# Side-chain substitutions in a nanobody designed against a B30.2/SPRY domain

The starting design was a 120-residue nanobody (VHH) modelled against the B30.2/SPRY domain of human fibronectin type III and SPRY domain-containing protein 2.

Target sequence: NMGGPSVRSEPATVHTIGSYFRLNKDTCHPWLTISEDGLTAVRSERRTPARELSPSDTHFTRCVAVMGNLIPVRGHHYWEVEVDEHLDYRVGVAFADVRKQEDLGANCLSWCMRHTFASSRHKYEFLHNRTTPDIRITVPPKKIGILLDYEHSKLSFFNVDLSQHLYTFSCQLHEFVHPCFSLEKPGCLKVHNGISMPK

Starting nanobody: EVQLVESGGGVVQPGRSLRLSCAASGFRLILSYMHWVRQAPGKGLEWIGWIIGFLPPDYNPSLKSLVTISRDDSTNTLYLQMNSLRAEDTAIYYCARQSTDDDDDDLEYWGKGTLVTVSS

Structure prediction before any mutation:
């Protein structure tokens, strides 16, 4: 038996099956707490009490992050992420075996959009292997649309409120990837599923 | 800019239930340890419990069966549900925000309190 998990050739319904996921508590860094519906992650201003942890190779230990458990179906998947104006975050995708001791986007196994806010300035990066293009974003998104397209090997980011394309990665998607979310400062991040990409 | 305003107190008969509210402004409740504390007439402060993020609330063991703490993040409001009230539950009830410094457990901001009187 030579193969691991593989992309299915016949997805049922991309919008219904492929877009739905919950934040996977087994991958969750100890400083994050996850809502009951599995769609909101919070990094509190103080460290939360110690909890029973998953095995060390399954949860993030340095990057304050969590993965979504996206169903492994081919086609394309769309979700949106609601972020606060001054939130320091990374949102994107990663392979299941991404090193949990590294930042998202700092390796060849992950791709993300990063926002930091310091000294009244917004800074945006689109990171893979620590490399980011020179992209200027003038209107901070409050809701980020993310389109994962296995068929064309693309990962695209949008400012939803403006119907504005921000950036597209060309990704080598040899296996399924999982949505990933990191909070670099205290704050709240909310995922919206079941939404079709605006035409 | 941080403000906490309790409401919902009043006179209530023994055995009844009451829900107190704490409206917060200037910060988001979910990001802080939020506490309920009460002070009966002539007595010291008694801790009721706390809530943080999406963890289950933690309670004073002596009150655990009688109280429930919850939070509505859309309205930024903290609640204290009290059941089977007794005369000894007569007190001023406060909501309070714990210091954001990991080395400081003091309750930094307090509301003005709301009076609950349990009386026949």
């Amino acid at each position: 038996n030579m193969g691991g998990p593989s992309v299915r050739s016949e997805p049922a319904t991309v919008h219904t099956i492929g877009s739905y996921f919950r934040l996977n508590k087994d991958t969750c860094h100890p400083w994050l707490t996850i809502s009951e519906d599995g769609l909101t992650a919070v990094r509190s201003e103080r460290r939360t009490p110690a909890r029973e942890l998953s095995p060390s190779d399954t949860h993030f230990t340095r990057c304050v992050a969590v993965m979504g458990n996206l169903i492994p179906v081919r086609g394309h998947h769309y979700w949106e992420v609601e972020v606060d104006e001054h939130l320091d975050y990374r949102v994107g995708v990663a392979f299941a075996d991404v090193r949990k001791q590294e930042d998202l986007g700092a390796n060849c196994l992950s791709w993300c959009m990063r926002h930091t806010f310091a000294s009244s300035r917004h800074k945006y990066e689109f990171l893979h292997n620590r490399t980011t293009p020179d992209i200027r974003i003038t209107v901070p998104p409050k809701k980020i649309g993310i389109l994962l397209d296995y068929e064309h090997s693309k990962l695209s980011f949008f400012n939803v409120d403006l119907s504005q394309h921000l950036y597209t990665f060309s990704c080598q998607l040899h296996e399924f990837v999982h949505p990933c979310f990191s909070l670099e400062k205290p704050g709240c991040l909310k995922v919206h599923n079941g939404i079709s990409m605006p035409k | 800019e941080v403000q906490l305003v309790e409401s919902g107190g009043g006179v209530v008969q023994p055995g009844r239930s009451l829900r107190l509210s704490c409206a917060a402004s200037g910060f988001r409740l979910i990001l802080s340890y939020m506490h309920w504390v009460r002070q009966a007439p002539g007595k010291g402060l008694e801790w009721i419990g706390w809530i943080i993020g999406f963890l289950p609330p933690d309670y004073n063991p002596s009150l655990k069966s009688l109280v429930t703490i919850s939070r509505d993040d859309s309205t930024n409001t903290l609640y204290l549900q009290m059941n089977s009230l007794r005369a000894e539950d007569t007190a001023i009830y406060y909501c309070a925000r714990q210091s954001t410094d990991d080395d400081d457990d003091d309750l930094e901001y307090w509301g003005k309190g709301t009076l609950v009187t349990v009386s026949s």

All structures and binding changes described here were computed predictions, not experimental observations. Residues are numbered sequentially along each chain, rather than by an antibody scheme.

All three complementarity-determining regions (CDRs) met the target. In CDR1, R28 formed a salt bridge with target D84, I30 rested on target V42, L31 and S32 hydrogen-bonded to target E45, and Y33 lay against target R46 and P49. CDR2 presented three hydrophobic side chains, I52, F54 and L55. CDR3 matched the charges of a target loop, pairing R97 with target E45, D102 with target R46 and R47, and D105 with target R46.

Each mutant was made from, and compared with, the best design so far, called the baseline.

## 1. R97→N

In silico, R97→N in CDR3 probably lowered affinity for the target. Arginine had formed a salt bridge with target E45, whereas the shorter, neutral asparagine made no steady contact. Binder Q98 gained packing on target R46, but L31 lost its packing and S32 its hydrogen bond at target E45, and R28 lost its bridge to target D84. These losses together may have outweighed the gain, and R97 was retained.

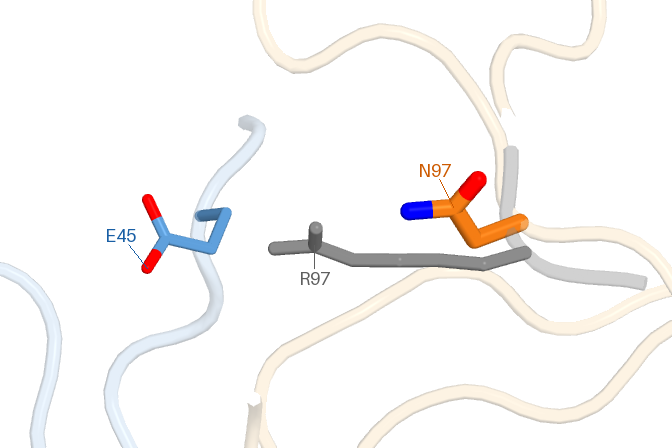
R97→N beside target E45, with the old side chain in gray, the new one in orange and the target in blue. These views use one predicted model apiece and draw its polar contacts as dashes; a bond that most other predictions lack is treated as absent in the text.

## 2. L55→R

The CDR2 substitution L55→R was a predicted regression from the baseline. Leucine had nestled against target T33, T48, P49 and R51, but with arginine the complex could not be modelled confidently. A long, charged side chain was presumably ill suited to this packing site, and the substitution was dropped.

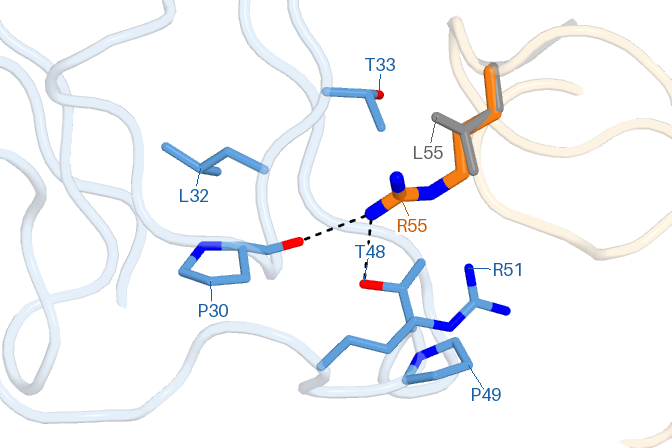
L55→R with target P30, L32, T33, T48, P49 and R51.

## 3. Q98→E

With Q98→E in CDR3, the nanobody was expected to bind about as well as before. Glutamine had only grazed target R46, and glutamate formed a salt bridge with it. However, binder Y33 lost its hydrogen bond to the backbone of target R47, and L55 lost its packing on target P49 and R51. The gain and losses may have cancelled, and the baseline stood.

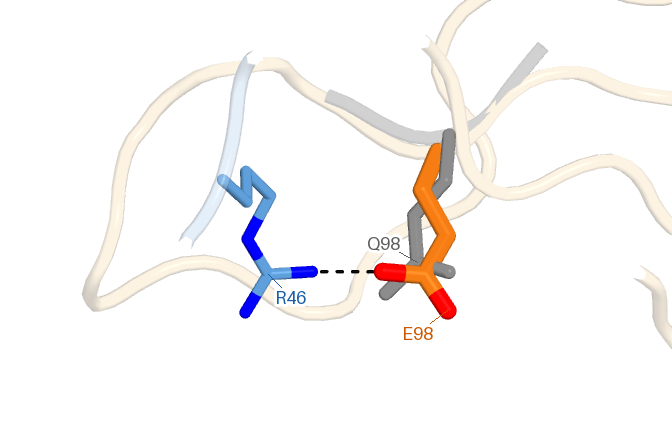
Q98→E beside target R46.

## 4. L55→A

Against the target, the L55→A mutant was predicted to perform on par with the baseline. Alanine kept only faint contact with target T33 and P49, and binder D102 lost its hydrogen bond to the backbone of target R47. Other binder residues appeared to compensate, as Y33 gained packing on target R47 and T48, and I52 on target P49. Leucine was kept, although its bulk seemed dispensable.

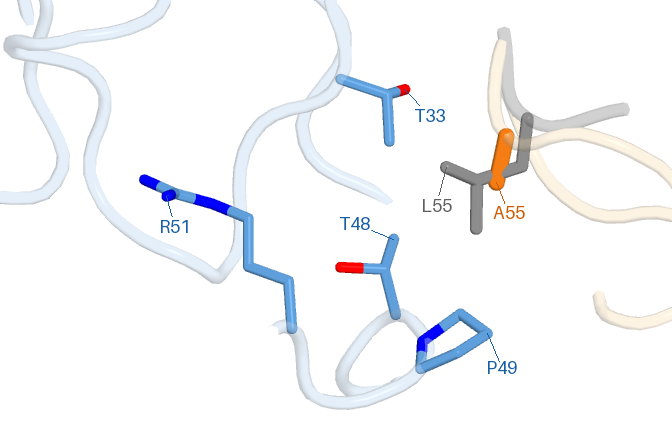
L55→A with target T33, T48, P49 and R51.

## 5. L55→E

The modelled grip on the target loosened with L55→E. Leucine's packing gave way to an uncertain binding arrangement, even though target R51 offered a possible partner for glutamate. Because both charged replacements fared worse while alanine was tolerated, the likely difficulty was the cost of partly burying a charge. Leucine again stayed.

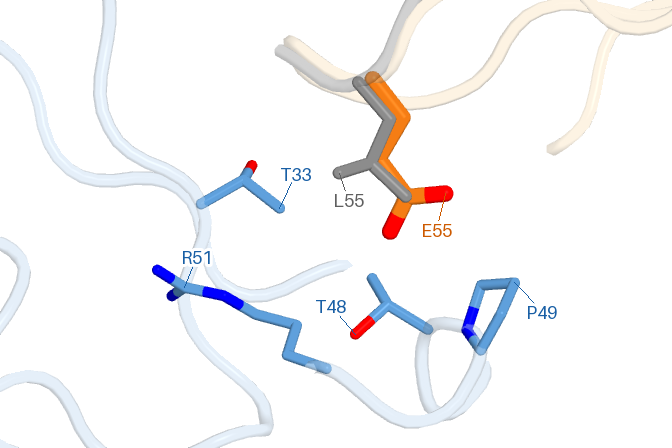
L55→E with target T33, T48, P49 and R51.

## 6. F54→S

In silico, F54→S in CDR2 sharply lowered affinity. Phenylalanine had spread across target T33, I34, S35, T40 and V42, while its backbone hydrogen-bonded to T33. The serine mutant could not be placed reliably, plausibly because a small polar side chain could not replace the ring's broad nonpolar contact. It was discarded.

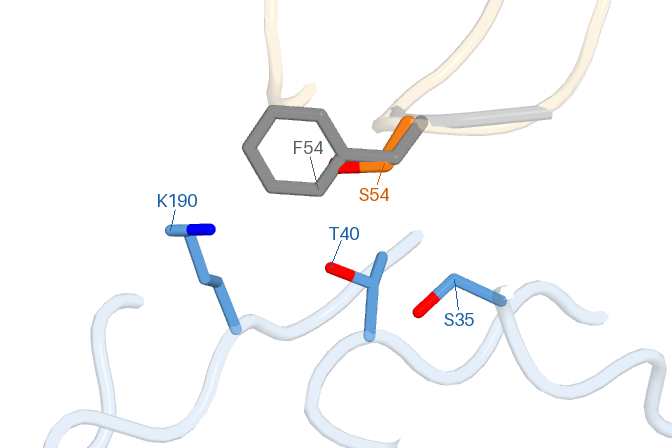
F54→S with target S35, T40 and K190, the old binder laid onto the new pose.

## 7. F54→W

F54→W was a large predicted regression from the baseline. Although tryptophan preserved aromatic character, no dependable arrangement replaced phenylalanine's fit against target T33, V42 and their neighbours. Taken with the serine result, this suggested a site sensitive to size and shape, with too little room for an indole. Phenylalanine remained.

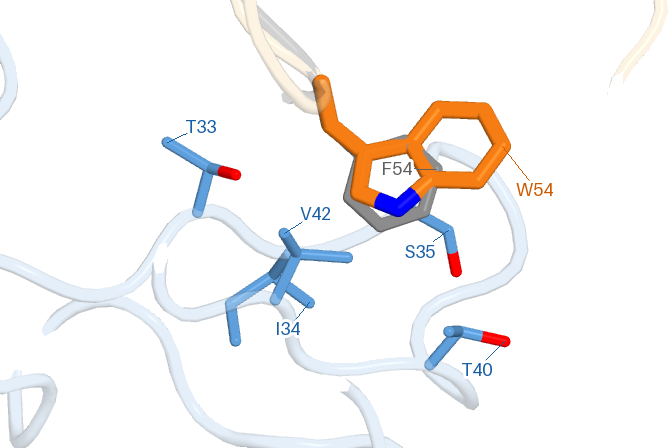
F54→W with target T33, I34, S35, T40 and V42.

## 8. S32→N

With S32→N in CDR1, the nanobody was expected to bind slightly better. Serine had hydrogen-bonded to target E45, and asparagine packed against it instead. Elsewhere, binder L31 lost its packing on target E45, L55 lost its packing on target R51, and R97 lost its salt bridge with target E45. These contacts did not explain the small gain, but they suggested that the R97 bridge itself was not essential. This mutant became the baseline.

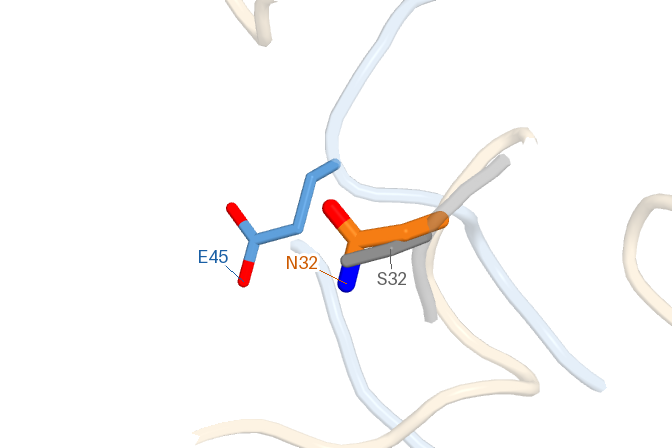
S32→N beside target E45.

## 9. D58→K

The D58→K mutant performed about as well as the baseline in the calculations. Neither aspartate nor lysine at this CDR2 position made steady contact with the target, which probably explained why reversing the charge mattered so little. The substitution was not carried forward.

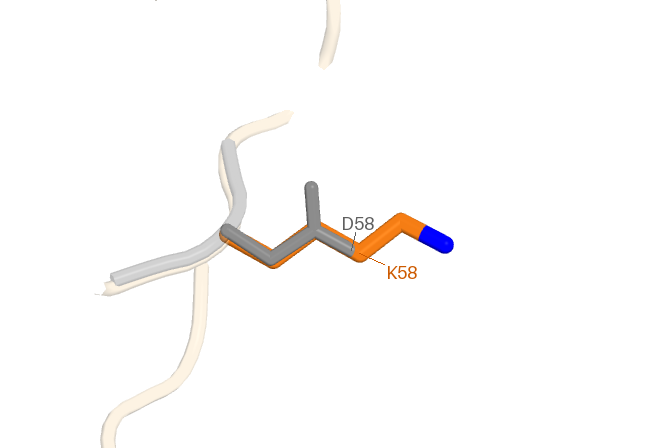
D58→K, with no target residue close enough to be drawn.

## 10. N32→Y

The predicted grip on the target loosened with N32→Y. Asparagine had rested on target E45, whereas tyrosine packed against and hydrogen-bonded to target D84, and the nanobody sat differently. The bulky ring may not have fitted the original arrangement, and its new contacts apparently did not repay the move. N32 was retained.

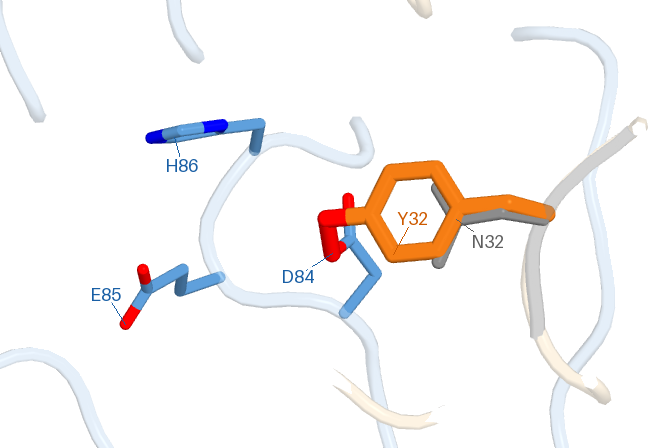
N32→Y with target D84, E85 and H86, the old binder laid onto the new pose.

## 11. D102→E

In silico, D102→E in CDR3 raised affinity. In the baseline, aspartate had packed against target R47 and hydrogen-bonded to that residue's backbone, while its own backbone bonded to target R46. Glutamate kept both R47 contacts and exchanged the R46 hydrogen bond for packing. Its extra methylene may have let it lie along both arginines while preserving a complementary negative charge. The substitution joined S32→N in the baseline.

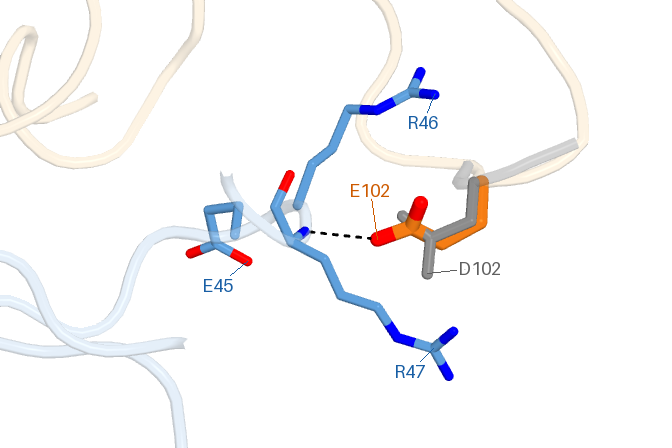
D102→E with target E45, R46 and R47.

## 12. I52→V

I52→V in CDR2 was a computed improvement on the baseline. Isoleucine had pressed against target S44, which valine, one carbon smaller, only brushed. Meanwhile, binder Q98 gained packing on target R46. Trimming the side chain may have let the neighbouring loops settle more comfortably, and the substitution was carried forward.

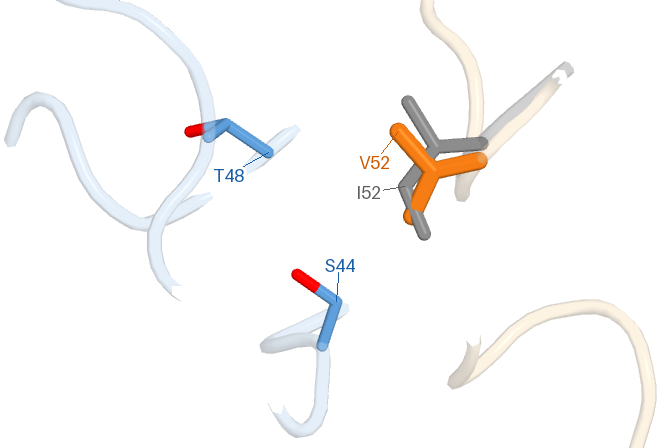
I52→V with target S44 and T48.

## 13. L31→H

With L31→H in CDR1, the nanobody was expected to bind far worse. Leucine had lain against target G187 and shared a backbone-to-backbone hydrogen bond with target E45. The histidine mutant had no trustworthy placement on the target. A more polar, rigid ring may have spoiled the packing that held this backbone in position, and leucine was kept.

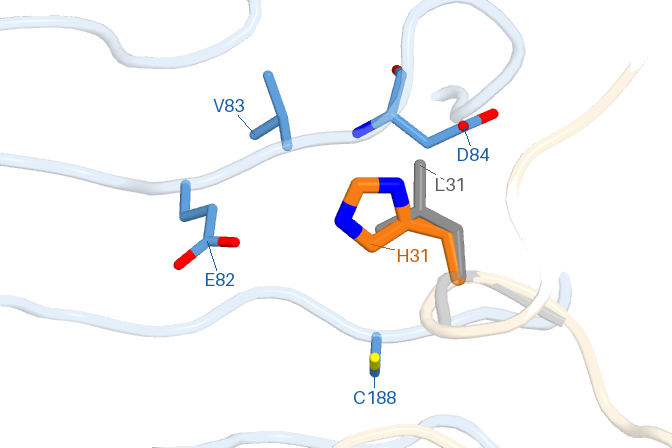
L31→H with target E82, V83, D84 and C188, the old binder laid onto the new pose.

## 14. T100→Y

Against the target, the CDR3 mutant T100→Y was predicted to perform worse than the baseline. Both threonine and tyrosine packed against target E45, while contact with target P49 passed from binder W50 to Y33. This exchange offered no clear reason for the decline. Threonine stayed.

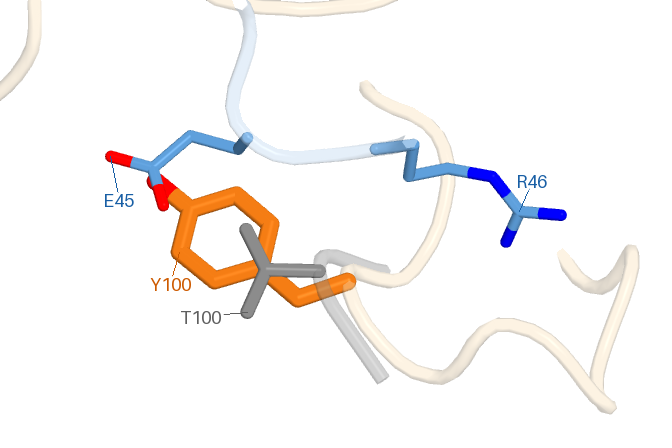
T100→Y with target E45 and R46.

## The resulting design

The best design carried S32→N, I52→V and D102→E. It was predicted to bind far better than the starting nanobody, with moderate confidence in the modelled interface.

Final nanobody: EVQLVESGGGVVQPGRSLRLSCAASGFRLILNYMHWVRQAPGKGLEWIGWIVGFLPPDYNPSLKSLVTISRDDSTNTLYLQMNSLRAEDTAIYYCARQSTDEDDDDLEYWGKGTLVTVSS

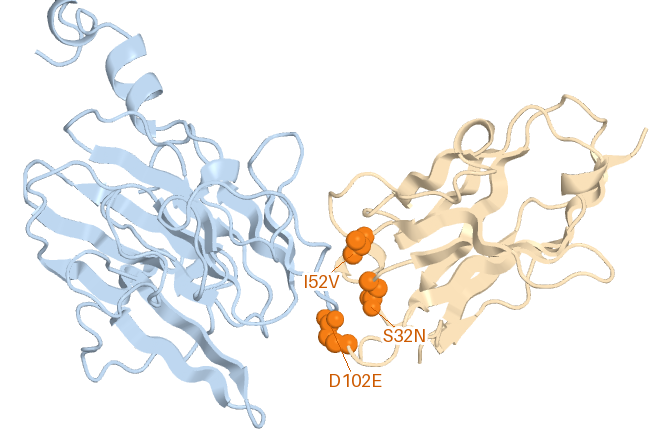
The whole final complex, with the target in pale blue, the binder in pale orange and the side chains changed by S32→N, I52→V and D102→E as orange spheres.

## What this target wants from a binder

The predictions favored two nonpolar anchors: binder F54 on the target surface formed by T33, I34, S35, T40 and V42, and binder L31 against target G187, with its backbone bonded to target E45. They also favored an acidic CDR3 around target R46 and R47, with glutamate preferred to aspartate at position 102. Binder D105 supplied a salt bridge to target R46, and the backbones of S99, D101 and D104 hydrogen-bonded to the same arginine. Binder R28, I30, Y33 and W50 added further contacts, although their importance was not tested.

Elsewhere in the binder, the predictions preferred valine at 52, leucine or alanine at 55, asparagine by a slight margin at 32, and probably arginine at 97. They disfavored serine or tryptophan at 54, histidine at 31, either charge at 55, and tyrosine at 32 or 100. Overall, they favored keeping the anchors intact and making small, chemically conservative adjustments around them.